The surface this antibody Fv covers is a short helix and its neighbouring strands and loops on a zinc-binding Pro-Ala-Ala-Arg (PAAR) domain protein from an unclassified Duganella. Every structure and binding outcome here comes from computation, not experiment.

Target: MKNSKGLGVIRLGDQTTHGGKVISGQPSLKALGKTVAVEGDLTMCPQCKGTFPIQVASSDRHHHGKAVAYDGDKAACGARLISSI

Starting binder: VH: QVQLLESGGKLVKPGGSLRLSCAASGFTFSDFQMIWIRQAPGKGLEWISYINADGNKKIYADSLMGRFTISRDNAKNSLYLQMNSLRTEDTAVYYCAREKVIQIGEMYYVFITDHWGQGTLVTVSS VL: DIVMTQSPLSLPVTPGEPASISCRSSQSFLRGGIRLRVEWYLQKPGQSPQLLIYLNSKRFSGVPDRFSGSGSGTDFTLKISRVEAEDAGVYYCMQFSPGKQTFGGGTKVEIK

Predicted complex (target, then binder):
Amino acid sequence: MKNSKGLGVIRLGDQTTHGGKVISGQPSLKALGKTVAVEGDLTMCPQCKGTFPIQVASSDRHHHGKAVAYDGDKAACGARLISSI
Amino acid sequence: QVQLLESGGKLVKPGGSLRLSCAASGFTFSDFQMIWIRQAPGKGLEWISYINADGNKKIYADSLMGRFTISRDNAKNSLYLQMNSLRTEDTAVYYCAREKVIQIGEMYYVFITDHWGQGTLVTVSS
Amino acid sequence: DIVMTQSPLSLPVTPGEPASISCRSSQSFLRGGIRLRVEWYLQKPGQSPQLLIYLNSKRFSGVPDRFSGSGSGTDFTLKISRVEAEDAGVYYCMQFSPGKQTFGGGTKVEIK
């Protein structure tokens, strides 16, 4: 599942540019067998020493009113999310 | 039991170089991220540098001006601090410390500095 | 950069009396709207620092319940409800910002 710019969605377990990972997602929304993450879903960041929500600036798709996260979207700590698809 | 033991602190002239070591035991060193902290005589604590568990992410305090390099050898359970172009203001006790992740509730994690070494004294003087 | 300012610098305390240490940050939020997360450390004479409080208010394992942390925004406080002789030392607050850690200047607690 990709957006209009060809960027893949963020899924549970995807990495961040800070060496962190996505640790929550939307159970009812899957892409290639993995749970998709949206705005407000959580990341763990070892560099910034905690848990930080995904902040989506703009999105082509929403799920239950929350913007779906795509490759290059950011966590609150400033890390960029890296799609595995 | 968790142990961290710093070594290599000594008297060095300004402009000199020195490598500090931190030997880790009692835990799986490669699972933990590590930091260096220093304390000038009679002064407070100053964070110096950070390295992640596998050693590919490193961060330094801006005050170091690129003069120090953190590294680790996970096979030897050792953390290092290479200090170059030493100045008198670098005189301090240098501590290594490990950072532990704690899960708070279901989905929240925090990192804490749960163990510190005893420190090693670096003196930079003419 | 965030500056953490502690007060008082020195705090003489009679045993059994309460103590209160203040830590003020130069900013109330970090990038992305993240609230400050403060830790408190005690360095007893001749020893390495030890963690007391993390996440503003949570006691680390083995820390007596006479220690409590509070605060939000720019103002953070460590309280000792009844000071004991073993509580003497220098107390530091510390905050995490993305990629950096910043200590306060320290508060020396002395037992009178």

Binder residues are marked VH or VL, and unmarked residues are the target's. Numbering is sequential along each chain. Each round mutates the parent sequence, the best design so far.

Q: VH K57 hydrogen-bonds to the T17 backbone, while VH F32 has no steady contact. Is VH K57→Q with VH F32→H predicted to be favourable?

A: Yes, favourable, and both mutations enter the parent sequence. The glutamine hydrogen-bonds to Q47 and the T17 and G19 backbones, and rests against H18. The histidine stays off the target, and VH Q33 loses its bond to P46. An amide that both donates and accepts hydrogen bonds may suit this polar patch, though neither mutation is tested alone.

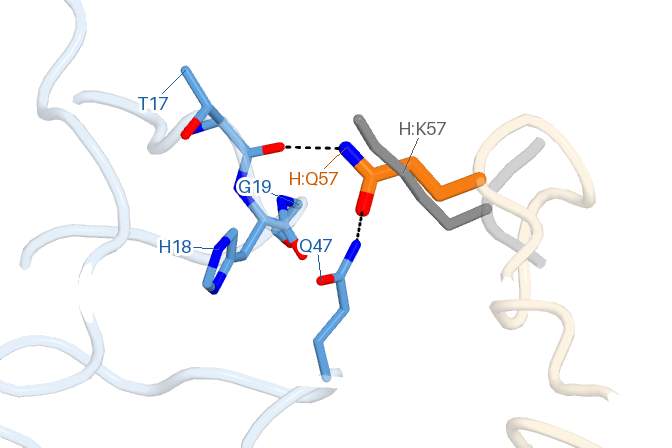
VH K57→Q, old side chain gray and new orange, with target T17, H18, G19 and Q47 in blue. Only one of the repeated predictions is pictured each time, with dashes for its possible hydrogen bonds; the text goes by what most predictions agree on, which may be fewer bonds.

Q: VH V110 grazes K49 and G50, and VL Q101 grazes K49. Is the variant with VH V110→P and VL Q101→E predicted to bind more strongly?

A: No, it appears to bind far more weakly, with no reliable placement on the target. Proline may distort the backbone between VH Y109 and VH F111, which both pair with a target strand, but the glutamate could also contribute.

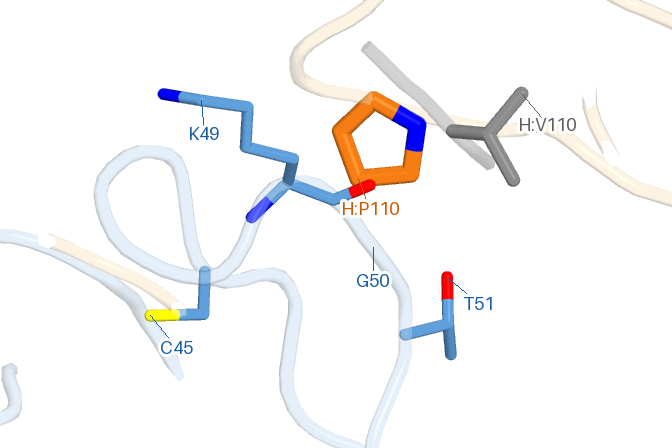
VH V110→P, overlaid on the earlier design's pose, near C45, K49, G50 and T51.

Q: VH Y108 lies against L42 and T51, and VH V101 brushes M44. True or false: VH Y108→P with VH V101→A loosens predicted binding.

A: True, by a wide margin, and the complex cannot be modelled confidently. Proline may disrupt the shape of CDR-H3, although its effect is not separated from the alanine's.

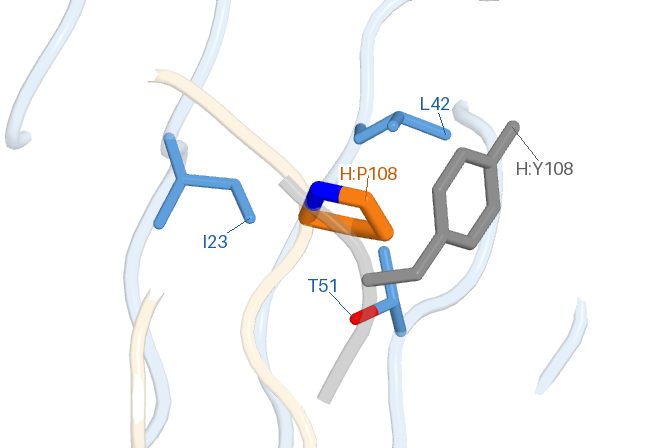
VH Y108→P near I23, L42 and T51.

Q: VH Y109 contacts I23, M44 and T51, and VL F96 contacts K49; VH V101 and VL G99 just reach M44 and Q47, respectively. Are VH V101→T, VH Y109→K, VL F96→I and VL G99→I together likely to harm binding?

A: Yes, they are predicted to be very harmful. No trustworthy pose emerges. Removing two aromatic rings from the interface is a plausible cause.

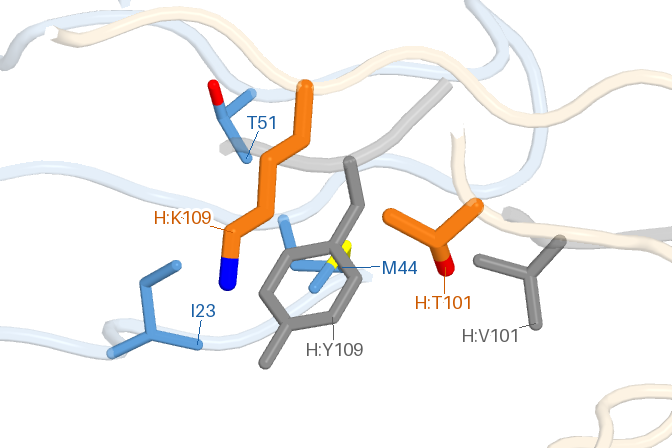
VH Y109→K and VH V101→T near I23, M44 and T51.

Q: VH F111 sits on M44, C45, P46 and K49, pairing its backbone with that of K49. How does VH F111→W alter modelled recognition?

A: Recognition improves, and the mutation is kept. Tryptophan retains those contacts and adds G50, so its larger ring probably covers the patch more fully. Elsewhere, VH Q33 regains its bond to the P46 backbone and VL P98 meets C77.

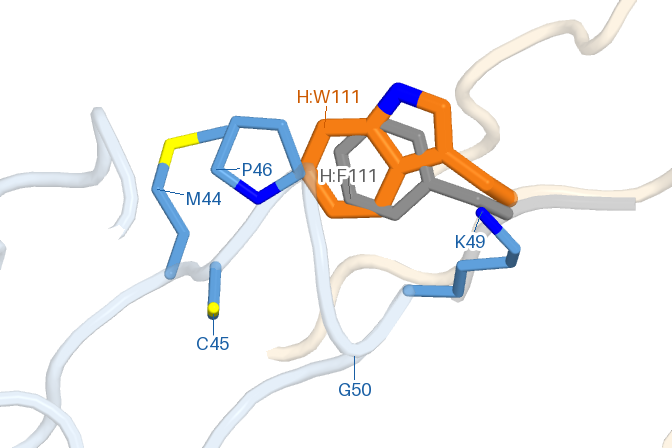
VH F111→W with M44, C45, P46, K49 and G50.

Q: VH M107 touches I23 and S24, VL I34 touches F52, A76 and C77, VL G99 skims Q47 and C48, and VH E106 has no lasting contact. Is combining VH E106→Y, VH M107→L, VL I34→L and VL G99→S expected to favour binding?

A: Yes, the prediction is favourable, and all four carry forward. VL S99 settles against Q47 and C48, VL L34 keeps the same partners, VH L107 makes only glancing contacts, and VH Y106 stays clear. Serine may fill a gap beside the helix, but this round cannot assign credit.

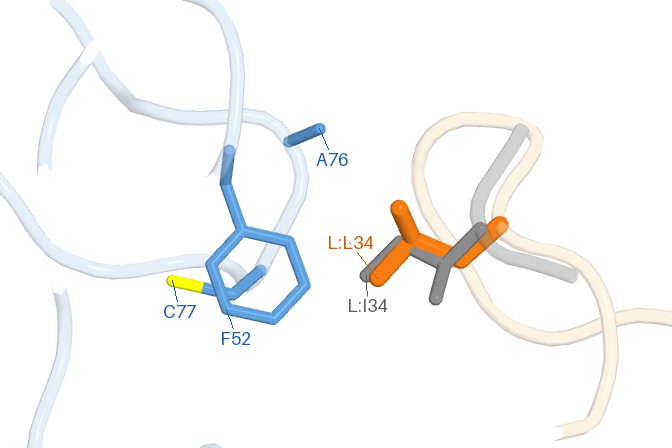
VL I34→L with F52, A76 and C77.

Q: VL R37 hydrogen-bonds to the C48 and K49 backbones. Is the VL R37→L variant predicted to bind more strongly?

A: No, it appears to bind more weakly. Leucine makes no stable contact, presumably because its shorter, nonpolar side chain has nothing to offer backbone carbonyls.

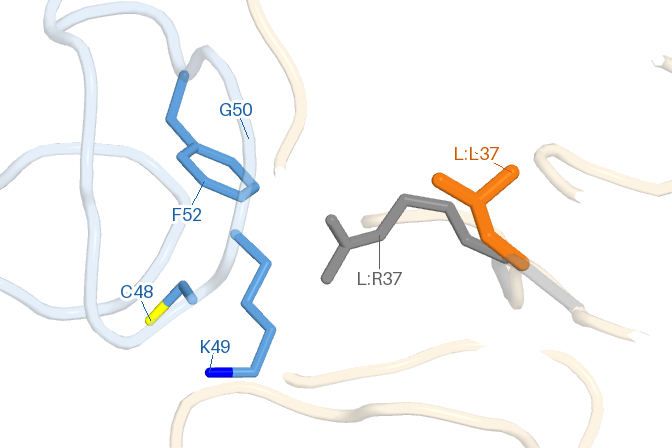
VL R37→L near C48, K49, G50 and F52.

Q: VH Y108 rests on L42 and T51. True or false: the VH Y108→I variant is predicted to bind less tightly than the parent sequence.

A: False; predicted binding is roughly equal, and tyrosine stays. Isoleucine holds T51 but loses L42, suggesting that the L42 contact adds little.

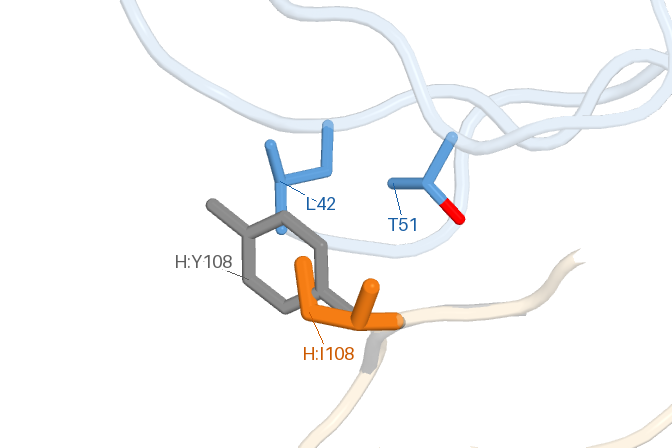
VH Y108→I with L42 and T51.

Q: VH Q33 touches and hydrogen-bonds to P46, the VL G32 backbone bonds to Q55, VL F96 meets K49, and VL P98 meets C48 and C77. Are VH Q33→F, VL G32→P, VL F96→Y and VL P98→E together likely to be harmful?

A: Yes, severe harm is predicted, and the binder's position becomes uncertain. Lost hydrogen bonds or altered loop shapes could be responsible, but no single mutation can be blamed.

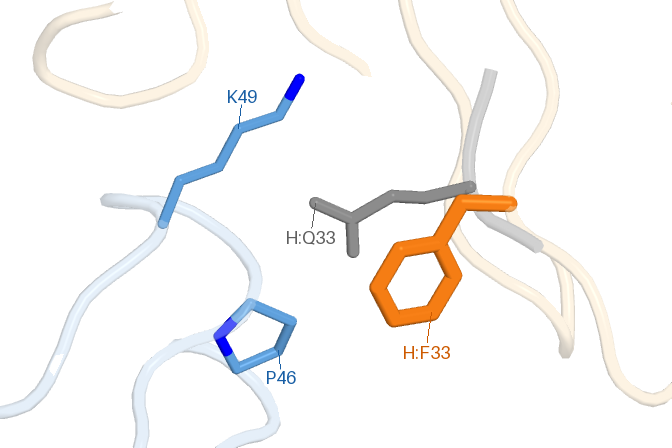
VH Q33→F near P46 and K49.

Q: VH Y108 still contacts L42 and T51. How does VH Y108→Q alter modelled recognition?

A: Recognition is essentially unchanged, and the parent sequence stands. Glutamine keeps only T51, while VH L107 gains I23 and VH Q57 loses its bond to Q47. A polar side chain seems as acceptable here as a hydrophobic one.

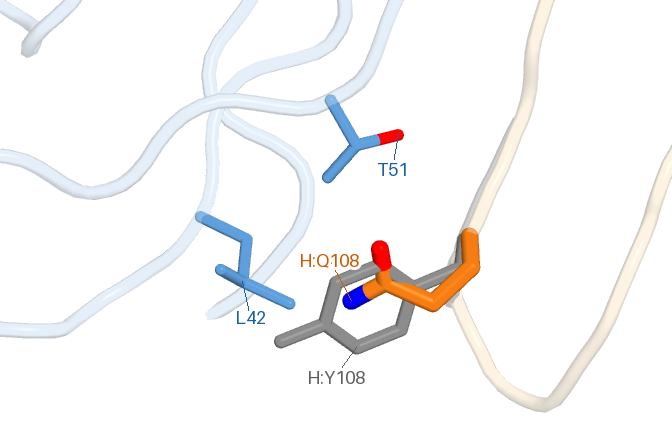
VH Y108→Q with L42 and T51.

Q: VH I59 leans on Q47. Could you say whether VH I59→G is favourable for predicted binding?

A: No, it is strongly unfavourable. Glycine loses the contact, and VH Q57 no longer hydrogen-bonds to Q47. That bond also disappears in the previous round at no evident cost, so lost packing or a more flexible CDR-H2 is the likelier cause.

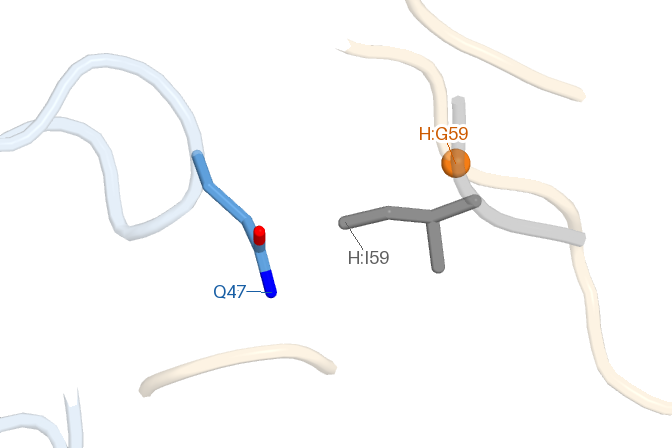
VH I59→G beside Q47.

Q: VH W111 covers M44, C45, P46, K49 and G50, and the VL G32 backbone bonds to Q55. Is the variant with VH W111→F and VL G32→H predicted to bind more strongly?

A: No, it appears to bind more weakly. Phenylalanine gives up C45 and G50, histidine touches Q55 without the hydrogen bond, and VL L34 loses C77, although VH L107 gains contacts. This fits the earlier preference for tryptophan, but the histidine may share responsibility.

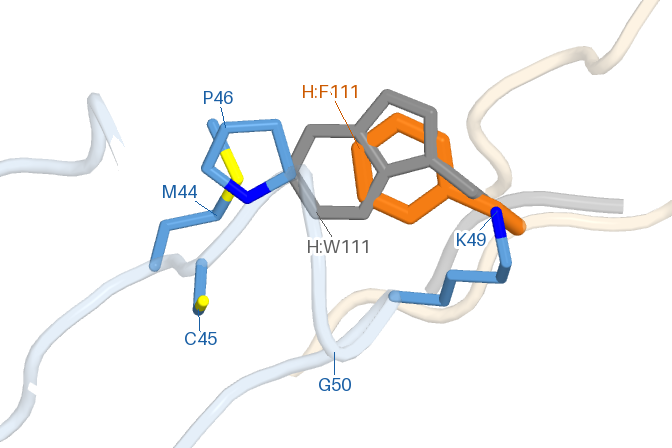
VH W111→F with M44, C45, P46, K49 and G50.

Q: VH Y108 lies across L42 and T51. True or false: VH Y108→F makes predicted binding less tight.

A: False; computed binding is about the same, and the parent sequence is retained. Phenylalanine touches T51 alone, and VH L107 picks up I23. The tyrosine hydroxyl appears dispensable.

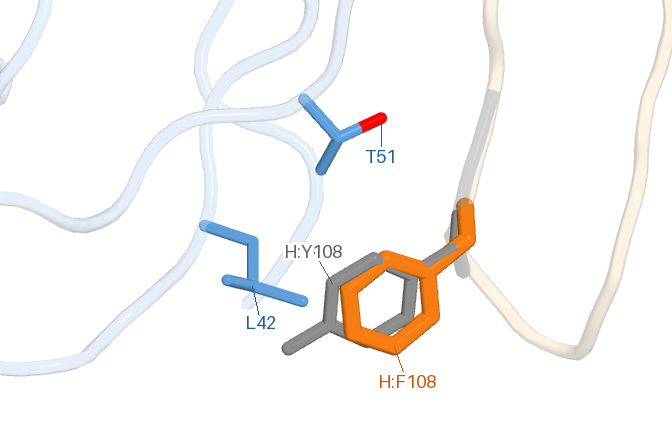
VH Y108→F with L42 and T51.

Q: VL L34 nestles against F52, A76 and C77, and VL F96 against K49. Is VL L34→Y with VL F96→E likely to harm binding?

A: Yes, harm is predicted. Tyrosine keeps only F52, perhaps being too bulky for this hydrophobic patch. Glutamate still touches K49 but forms no salt bridge, and may sit poorly near VH E99, which already pairs with that lysine. Either mutation could explain the loss.

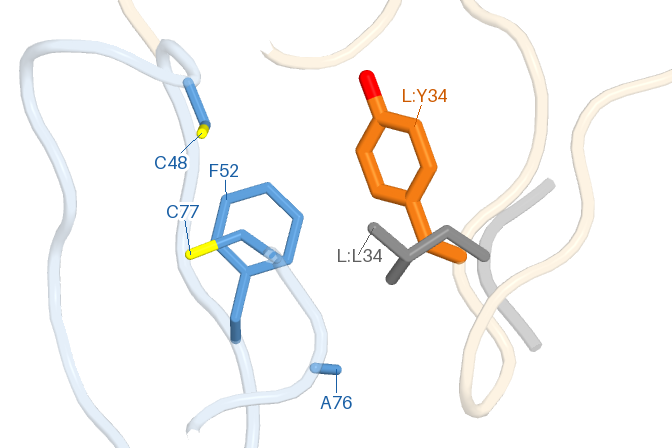
VL L34→Y near C48, F52, A76 and C77.

Q: VH Y109 presses on I23 and M44, and its backbone hydrogen-bonds to T51. How does VH Y109→K alter modelled recognition?

A: Recognition worsens, so tyrosine stays. Lysine preserves the bonds to T51 but loses I23 and M44, and VH Q57 loses its bond to Q47. These hydrophobic target residues probably suit a ring better than a flexible, charged chain.

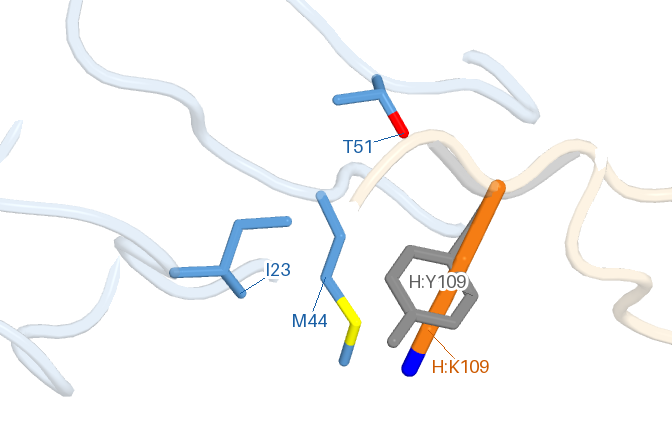
VH Y109→K with I23, M44 and T51.

The best design, predicted to bind far better than the start, carries VH F32→H, VH K57→Q, VH E106→Y, VH M107→L, VH F111→W, VL I34→L and VL G99→S.

Final binder: VH: QVQLLESGGKLVKPGGSLRLSCAASGFTFSDHQMIWIRQAPGKGLEWISYINADGNQKIYADSLMGRFTISRDNAKNSLYLQMNSLRTEDTAVYYCAREKVIQIGYLYYVWITDHWGQGTLVTVSS VL: DIVMTQSPLSLPVTPGEPASISCRSSQSFLRGGLRLRVEWYLQKPGQSPQLLIYLNSKRFSGVPDRFSGSGSGTDFTLKISRVEAEDAGVYYCMQFSPSKQTFGGGTKVEIK

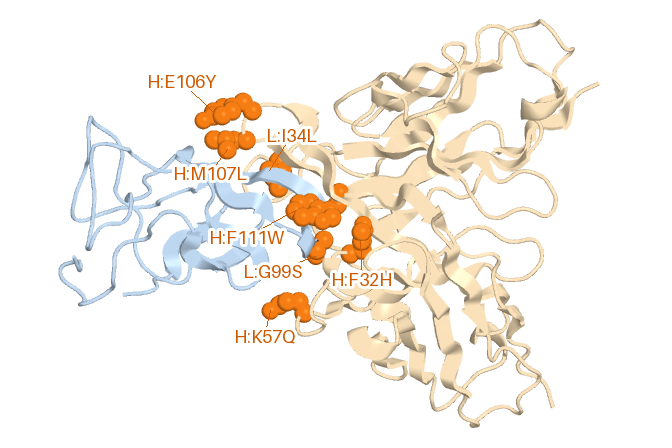
The final complex, target pale blue and binder pale orange, with side chains that differ from the start as orange spheres.

Q: What do the predictions favour against this target?

A: They favour a CDR-H3 whose backbone pairs with K49 and T51, with tryptophan at VH 111 and tyrosine at VH 109 covering the hydrophobic surface around M44. At the helix, they favour isoleucine at VH 59 against Q47 and arginine at VL 37 for the C48 and K49 backbones. The VH E99 salt bridge to K49 persists, though it is never tested.

Combined mutations give less direct support for glutamine at VH 57 beside H18 and Q47, serine at VL 99, an aliphatic side chain at VL 34 and phenylalanine at VL 96. VH 108 accepts aromatic, aliphatic or polar residues. The predictions discourage glycine at VH 59, leucine at VL 37, lysine at VH 109 and, less certainly, proline in the strand-pairing stretch of CDR-H3.